The starting design is an 82-residue minibinder that lies against the Clostridial sporulation protein YqfC, pairing its own strands with those of the target.

Target sequence: MSVKKSRKKRNAEEEPKTSLKQKMSDVLELPKEIVLNVPKLTMIGNNNLMIENYKGIVEYDNSRIRLNTASGIVRITGEWLSIKEITSEDVMVEGTITSLEFLK

Starting binder sequence: DKSVKIKFTEEMGKNGLFLTIFVPEDEILIAIITKKLKATITIYKDGKIEEQTFKSRKEAEKFFKKKLKEFIKRVKEKEAQQ

Predicted structure:
């Protein structure tokens, strides 16, 4: 069993983020050219939120995270919020998420 | 003054919430799917909200994909006119 796990190089690569991203991508069949600059938010339960195509972090604490995007500010409100993983264009937020607000 | 807010209840989280949101410049496309096989697709555009709820996840996903393809088509047409 563990041998099959290693056929995927880096079986620990971007753990939940990669799996979540693949699941959502398989469902939506989006042309990449069209959505390159569009923020995309994906959430499983109310505990894990992935934001793709963000521009920067404006505010970050345990109860509120604000992200700058091409389409405006995304405000995440909750409890015990933390950023688990971050790349140049993607961020994963953990915690208890109670609301998302889109400010244009 | 034009803001859209989505609130999540504790019950939604316990029921296996799936959420996908695309935030184009002029509209917001939202799909909320729960384990109870209820799915809500909400489209906010020009201050108007279109919302539809489905009893089957597959039907909701099919509808969402259709709406998303229509949106992508509009974006492509607008770019071609520019």
């Amino acid at each position: 069993m563990s041998v099959k796990k290693s056929r995927k190089k880096r079986n620990a690569e971007e753990e939940p983020k990669t799996s979540l991203k693949q699941k959502m991508s398989d469902v939506l069949e989006l042309p990449k050219e069209i959505v390159l600059n569009v923020p995309k938010l994906t959430m499983i339960g109310n505990n894990n939120l992935m934001i793709e195509n963000y521009k920067g972090i404006v505010e970050y604490d345990n109860s509120r995270i604000r992200l700058n995007t091409a389409s405006g500010i995304v405000r995440i409100t909750g409890e015990w919020l933390s950023i688990k993983e971050i790349t140049s264009e993607d961020v994963m937020v953990e915690g208890t998420i109670t609301s998302l607000e889109f400010l244009k | 003054d034009k803001s859209v807010k989505i609130k999540f209840t504790e019950e939604m989280g316990k029921n296996g919430l799936f959420l996908t949101i695309f935030v184009p410049e002029d509209e917001i496309l939202i799909a909320i799917i729960t384990k109870k096989l209820k799915a809500t697709i909400t489209i906010y555009k020009d201050g108007k909200i279109e919302e539809q709820t489905f009893k089957s996840r597959k039907e909701a996903e099919k509808f969402f994909k259709k709406k998303l393809k229509e949106f992508i088509k509009r974006v492509k047409e607008k770019e071609a006119q520019q």

On the binder's first strand, Val4, Ile6 and Phe8 make backbone hydrogen bonds with target Phe102, Leu100 and Thr98. On its second, Leu19, Ile21 and Val23 pair with target Met43, Leu41 and Pro39. Its second helix covers a largely hydrophobic stretch of the target, from Val27 to Ile34. All structures here are computed, and every effect on binding is a model's judgment of the interface, not a measurement. Each design is made from and compared with the reference, the best design so far, which is initially the starting sequence.

Design 1 makes the mutation K5R on the first strand, where binder Lys5 rests against target Glu101. Predicted affinity is essentially unchanged, and the reference stays. Arginine keeps that contact while a few others shift elsewhere. Either long, positive side chain seems to suit the neighboring glutamate.

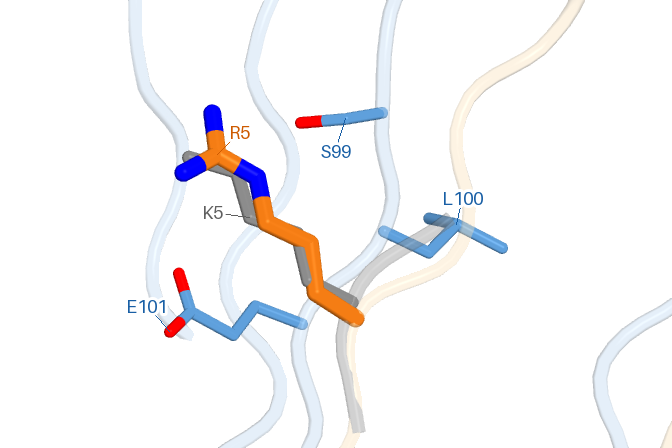
K5R, with the old side chain in gray, the new one in orange, and target Ser99, Leu100 and Glu101 in blue. Each close-up shows one of several predicted models, with close polar atoms joined by dashes; the text follows the consensus of the predictions, so the two can differ.

Design 2 combines V4I and V23F. Both binder valines touch target Phe102, and Val23 also meets target Pro39 and Ser71. The pair is predicted to destabilize the complex severely. The binder can no longer be placed reliably, so there are no new contacts to read, and this design alone cannot separate the two mutations.

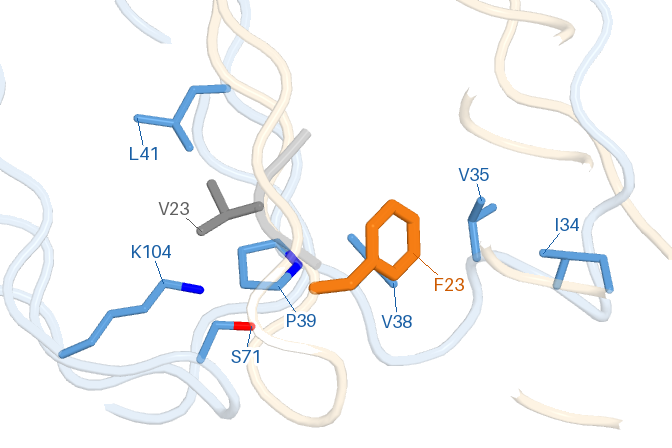
V23F laid onto the reference pose, near target Val38, Pro39, Leu41 and Ser71.

Design 3 carries T20W and E25L. Binder Thr20, on the second strand, touches target Leu28, while Glu25, in the following loop, hydrogen-bonds through its backbone to target Lys104. The predicted effect is neutral, and neither mutation is kept. The tryptophan only grazes target Leu41, as the leucine does Lys104. A new backbone bond from binder Lys2 to target Lys104 may offset what is lost.

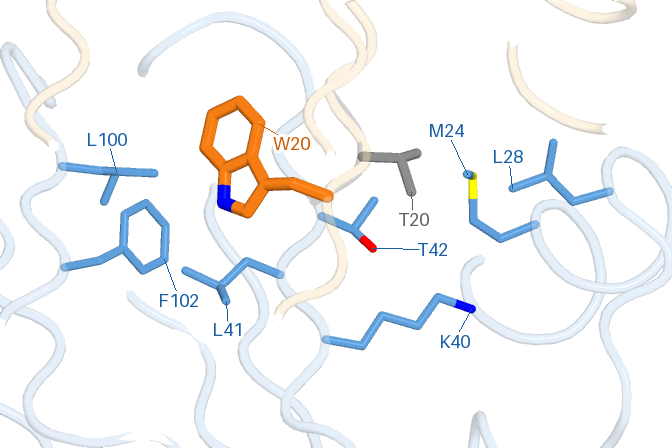
T20W among target Leu28, Lys40, Leu41 and Thr42.

Design 4 introduces K2I and V4D. Binder Lys2 has only glancing contact with target Phe102 and Lys104, whereas Val4 both pairs with and leans on Phe102. The result is a large predicted loss, with no dependable binding geometry. Aspartate is a poor strand former and would put a charge beside an aromatic ring, so it is the likelier cause, though the two mutations are not tested apart.

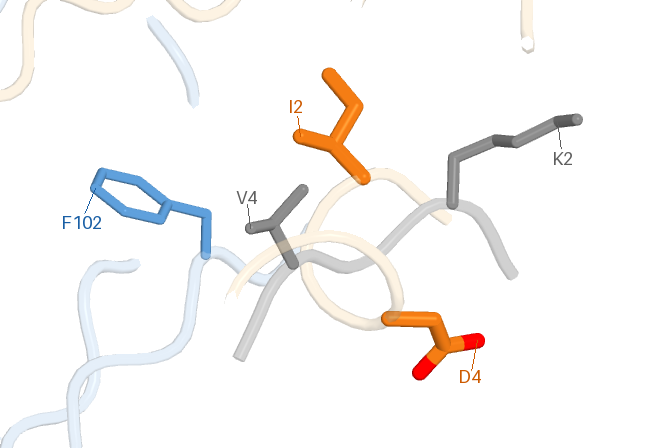
V4D and K2I, shown with target Phe102.

Design 5 tests F18E on the second strand, where binder Phe18 lies against target Ile44. The mutation is expected to enhance affinity, and this design becomes the reference. The glutamate only brushes target Val27 and Met43, and binder Ile72 loses touch with target Pro31, so the contacts do not explain the gain. Possibly the site is exposed enough to favor a polar side chain.

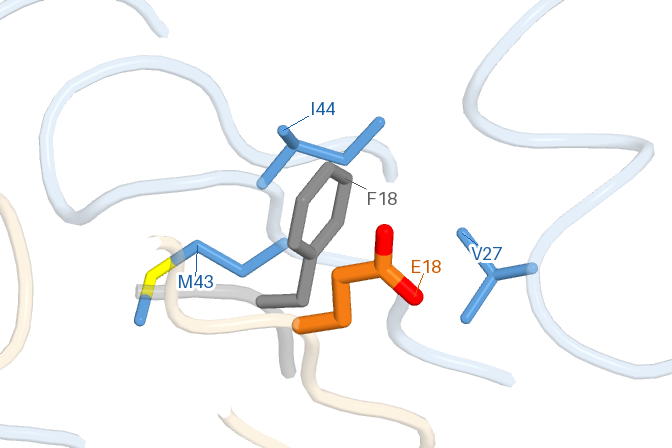
F18E beside target Val27, Met43 and Ile44.

Design 6 makes F8T. Binder Phe8, on the first strand, sits among target Met43, Ile97, Thr98, Ser99 and Leu100. Predicted affinity decreases sharply. Threonine preserves the strand pairing, still touches Met43 and Leu100, and adds hydrogen bonds to the backbone of Ile97 and Thr98. These apparently cannot replace the broad hydrophobic cover of the ring.

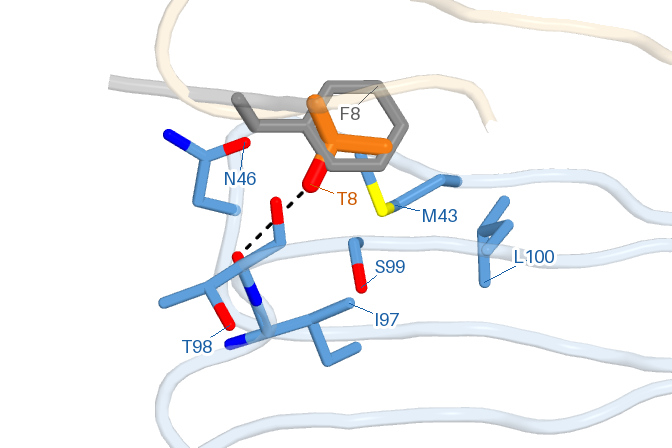
F8T with target Met43, Ile97, Thr98 and Leu100.

Design 7 changes the same phenylalanine, with its contacts to target Met43 and Ile97 through Leu100, by F8N. The predicted effect is strongly negative, and no trustworthy arrangement of the complex emerges. Like threonine, asparagine is probably too small and polar for this hydrophobic patch.

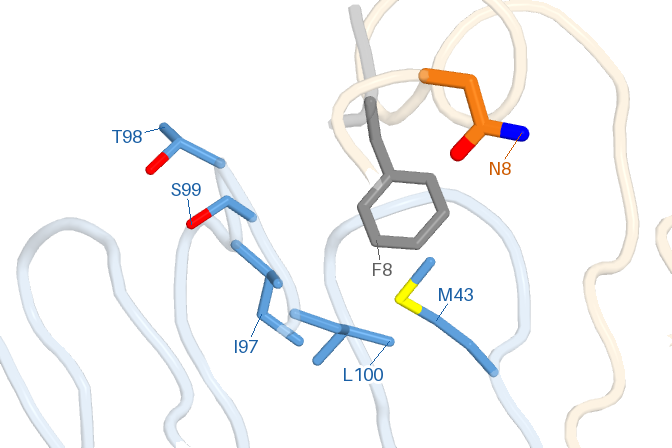
F8N facing target Met43 and Ile97 through Leu100.

Design 8 carries L19F, at a second-strand leucine that meets target Met43 through both backbone and side chain. It is expected to reduce affinity greatly. The ring keeps those contacts and reaches target Leu100, but binder Ile21 loses side-chain contact with target Leu41, and binder Pro24 with target Val38. The extra bulk may disturb the fit farther along the strand.

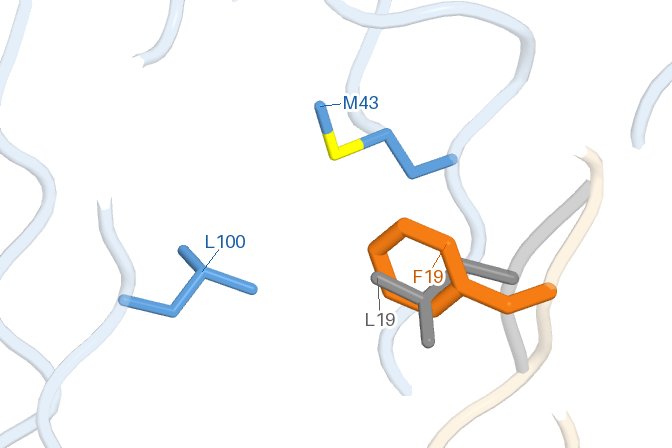
L19F next to target Met43 and Leu100.

Design 9 places L17Q in the loop before the second strand, where binder Leu17 covers target Gly45 and shares a backbone hydrogen bond with it. This is a predicted loss. Glutamine retains both interactions, while binder Val4 and Pro24 lose packing elsewhere. The local contacts offer no clear cause, although leucine may shield the backbone bond from water better than an amide does.

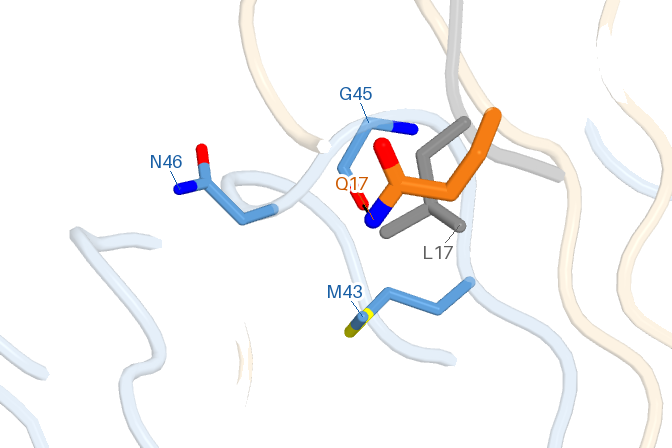
L17Q near target Met43, Gly45 and Asn46.

Design 10 reverses a charge in the first helix with E10K. Binder Glu10 makes only marginal contact with target Asn46. Predicted affinity decreases steeply, and the binder's position becomes uncertain. So slight a contact does not account for this. Repulsion from the lysine-rich target is one possibility, and an effect on the binder's own fold is another.

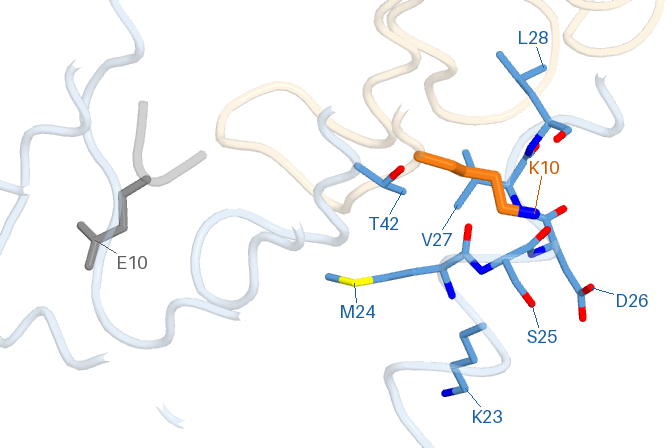
E10K overlaid on the reference pose, with target Lys23 through Leu28 and Thr42.

Design 11 makes I6W on the first strand, where binder Ile6 pairs with the backbone of target Leu100. The mutation is predicted to destabilize the complex. Tryptophan keeps the pairing and adds side-chain contact with Leu100, but the side chains of binder Val4 and Pro24 come away from target Phe102 and Val38. The indole may be too large to fit without displacing its neighbors.

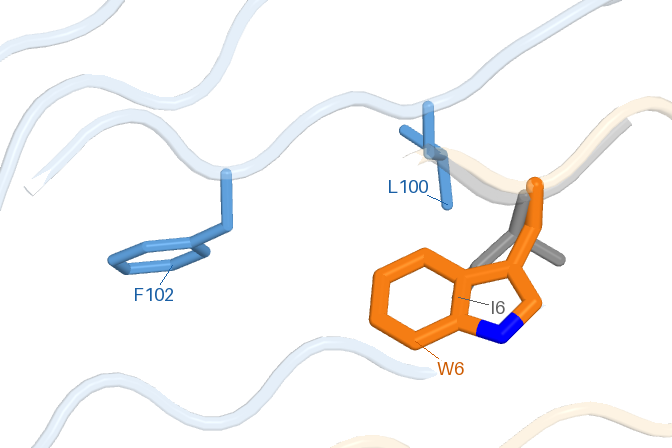
I6W alongside target Leu100 and Phe102.

Design 12 takes V4I alone, at the binder valine that bonds to and rests on target Phe102. No appreciable change in affinity is predicted, and valine stays. Isoleucine, also hydrophobic and beta-branched, makes the same contacts. This points to V23F, or the combination, as the source of the predicted loss in design 2, although the reference has since acquired F18E.

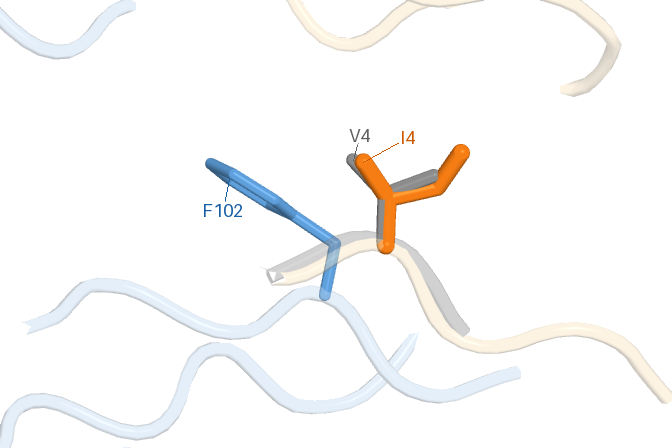
V4I against target Phe102.

Design 13 introduces F22R on the second strand, where binder Phe22 contacts target Leu30, Val38 and Lys40. A large predicted loss follows, and the model finds no convincing placement for the binder. The ring probably bridges hydrophobic parts of the target that a charged side chain cannot, and arginine may also be repelled by Lys40.

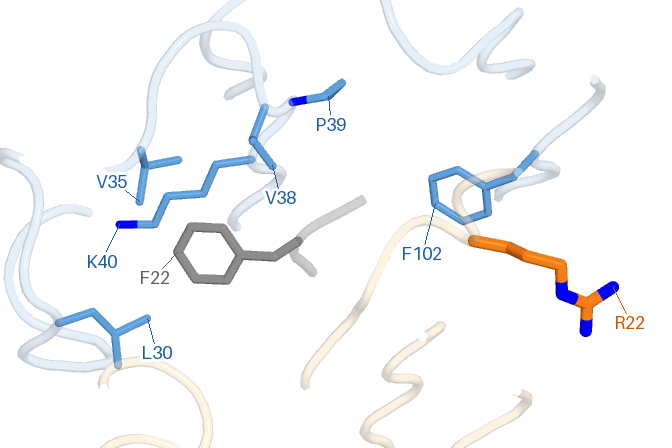
F22R laid onto the reference pose, among target Leu30, Val38 and Lys40.

Design 14 joins I6L with G13A. Binder Ile6 pairs with target Leu100, and Gly13, in the first helix, lies just within reach of target Gly45 and Asn46. Predicted affinity increases, and both mutations join F18E in the reference. Leucine keeps the backbone pairing, alanine settles against Asn46, and binder Thr20 picks up target Thr42. The added methyl group may fill a gap and steady the helix, but the credit cannot be assigned to either mutation alone.

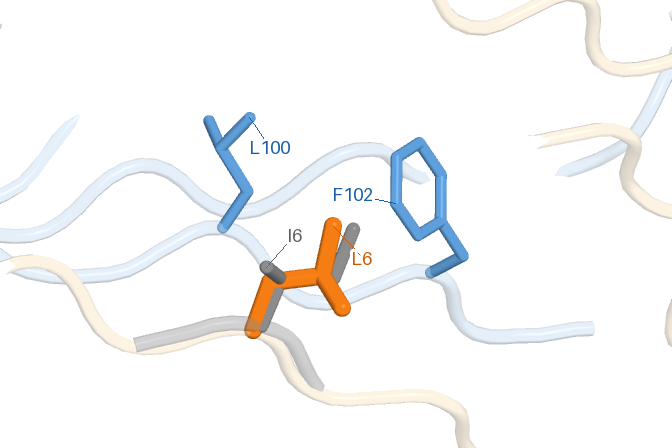
I6L with target Leu100 and Phe102.

Design 15 tests V23Y. Binder Val23 touches target Pro39 and Phe102, and its backbone bonds to target Pro39 and Ser71. The predicted effect is negligible, so the reference stands. Tyrosine keeps these interactions, spreads over target Ser71, Gly72 and Val74, and adds a hydrogen bond to the Ser71 backbone. Since a ring can fit here, bulk alone is unlikely to explain design 2; the hydroxyl or the intervening mutations may make the difference.

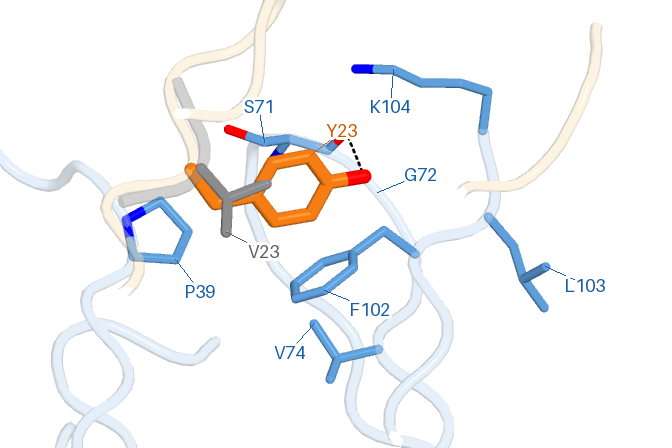
V23Y amid target Pro39, Ser71, Gly72, Val74 and Phe102.

Design 16 makes P24S at the end of the second strand, where binder Pro24 rests on target Val38. The mutation is predicted to stabilize the complex substantially and is carried into the reference. The serine backbone hydrogen-bonds to target Lys104. Binder Glu10 now bonds to target Asn46, and binder Ser3 and Val75 reach target Glu101 and Val38, while binder Phe22 and Val23 give up some packing. Proline restricts the backbone and lacks an amide hydrogen, so replacing it plausibly lets the strand end relax into a better fit.

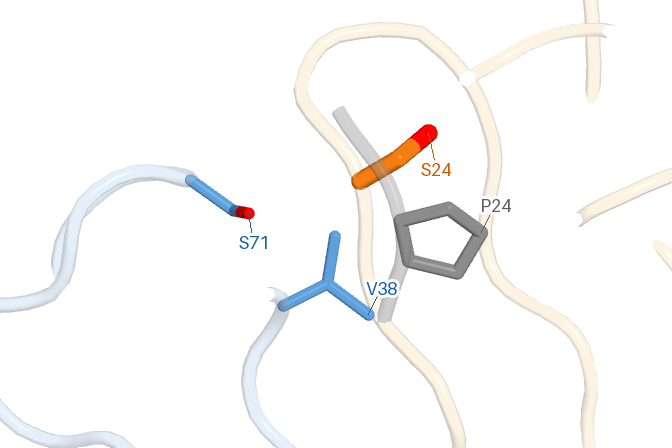
P24S near target Val38 and Ser71.

Design 17 carries K5L, removing the charge from the binder lysine that lies along target Glu101. Predicted affinity holds level, and the mutation is not kept. Leucine still touches Glu101, with minor rearrangements elsewhere, which suggests that a positive charge is not essential here.

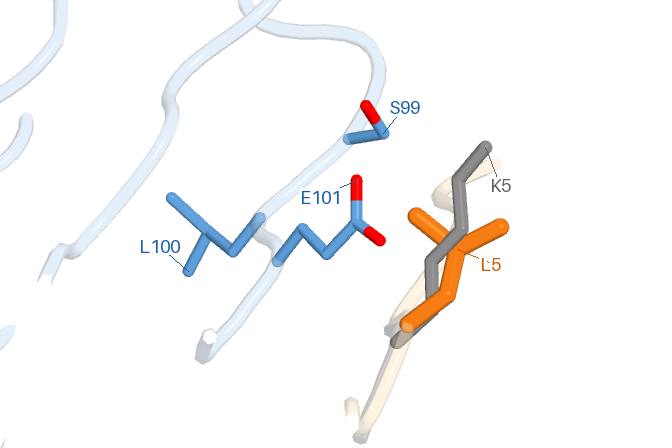
K5L beside target Ser99, Leu100 and Glu101.

Design 18 puts I21W in the middle of the second strand. Binder Ile21 pairs with target Leu41 and touches both it and target Phe102. The predicted effect is negative. Tryptophan also reaches target Leu100, but binder Val4 and Thr20 lose packing against target Phe102 and Thr42, and binder Glu10 loses its bond to target Asn46. A large ring here probably pushes other parts of the interface apart.

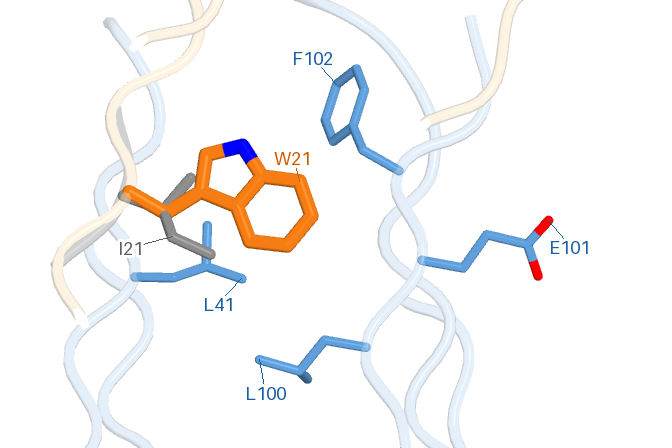
I21W among target Leu41, Leu100 and Phe102.

Design 19 applies K5R to the current reference, in which binder Lys5 still contacts target Glu101. Affinity is expected to stay about the same, and lysine is retained. Arginine makes the same contact and nothing shifts elsewhere, consistent with a tolerant position.

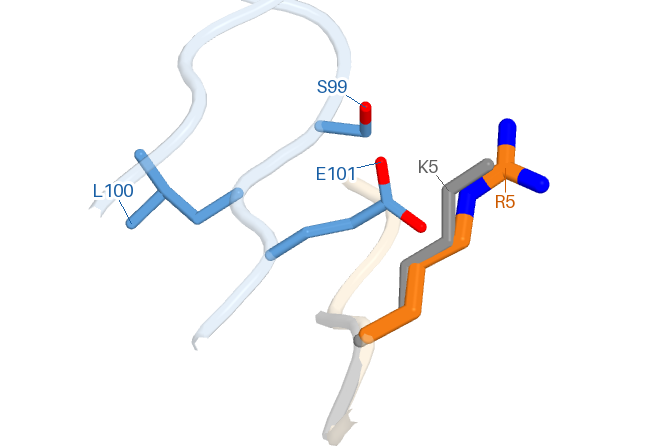
K5R with target Ser99, Leu100 and Glu101.

The best design overall is design 16, which carries I6L, G13A, F18E and P24S. It shows a large predicted gain over the start, and its interface is modelled with confidence.

Final binder sequence: DKSVKLKFTEEMAKNGLELTIFVSEDEILIAIITKKLKATITIYKDGKIEEQTFKSRKEAEKFFKKKLKEFIKRVKEKEAQQ

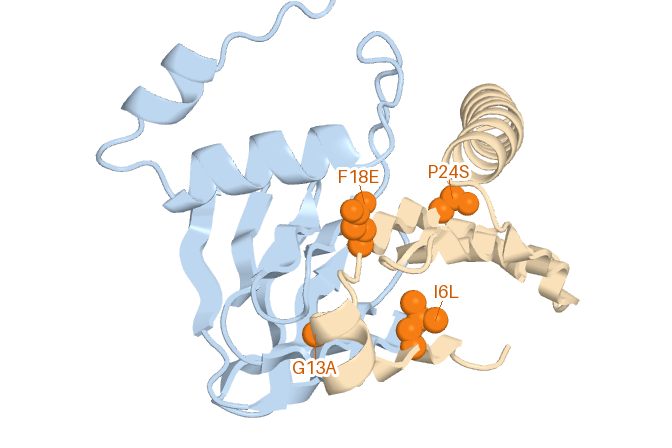
The whole final complex, with the target in pale blue, the binder in pale orange, and the side chains that differ from the start as orange spheres.

Against YqfC, the predictions favor a binder that pairs one strand with target Thr98 to Phe102 and another with target Pro39 to Met43, while hydrophobic residues of a helix cover target Leu28, Leu30, Ile34, Leu36 and Val38. Binder positions 8 and 22 appear to be anchors, where phenylalanine is strongly preferred to the polar or charged alternatives tried. Around them, moderately sized aliphatic side chains fare best: valine or isoleucine at 4, leucine or isoleucine at 6, leucine at 17 and 19, and isoleucine at 21.

Toward the edges of the interface, the predictions favor glutamate at binder positions 10 and 18, serine over proline at 24, and alanine at 13 together with leucine at 6. Position 5 accepts lysine, arginine or leucine, and position 23 accepts valine or tyrosine. The predictions disfavor lysine at 10, glutamine at 17 and, less certainly, aspartate at 4 and phenylalanine at 23. They also disfavor large aromatic side chains at 6, 19 and 21, each of which gains contact with target Leu100 while contacts elsewhere are lost.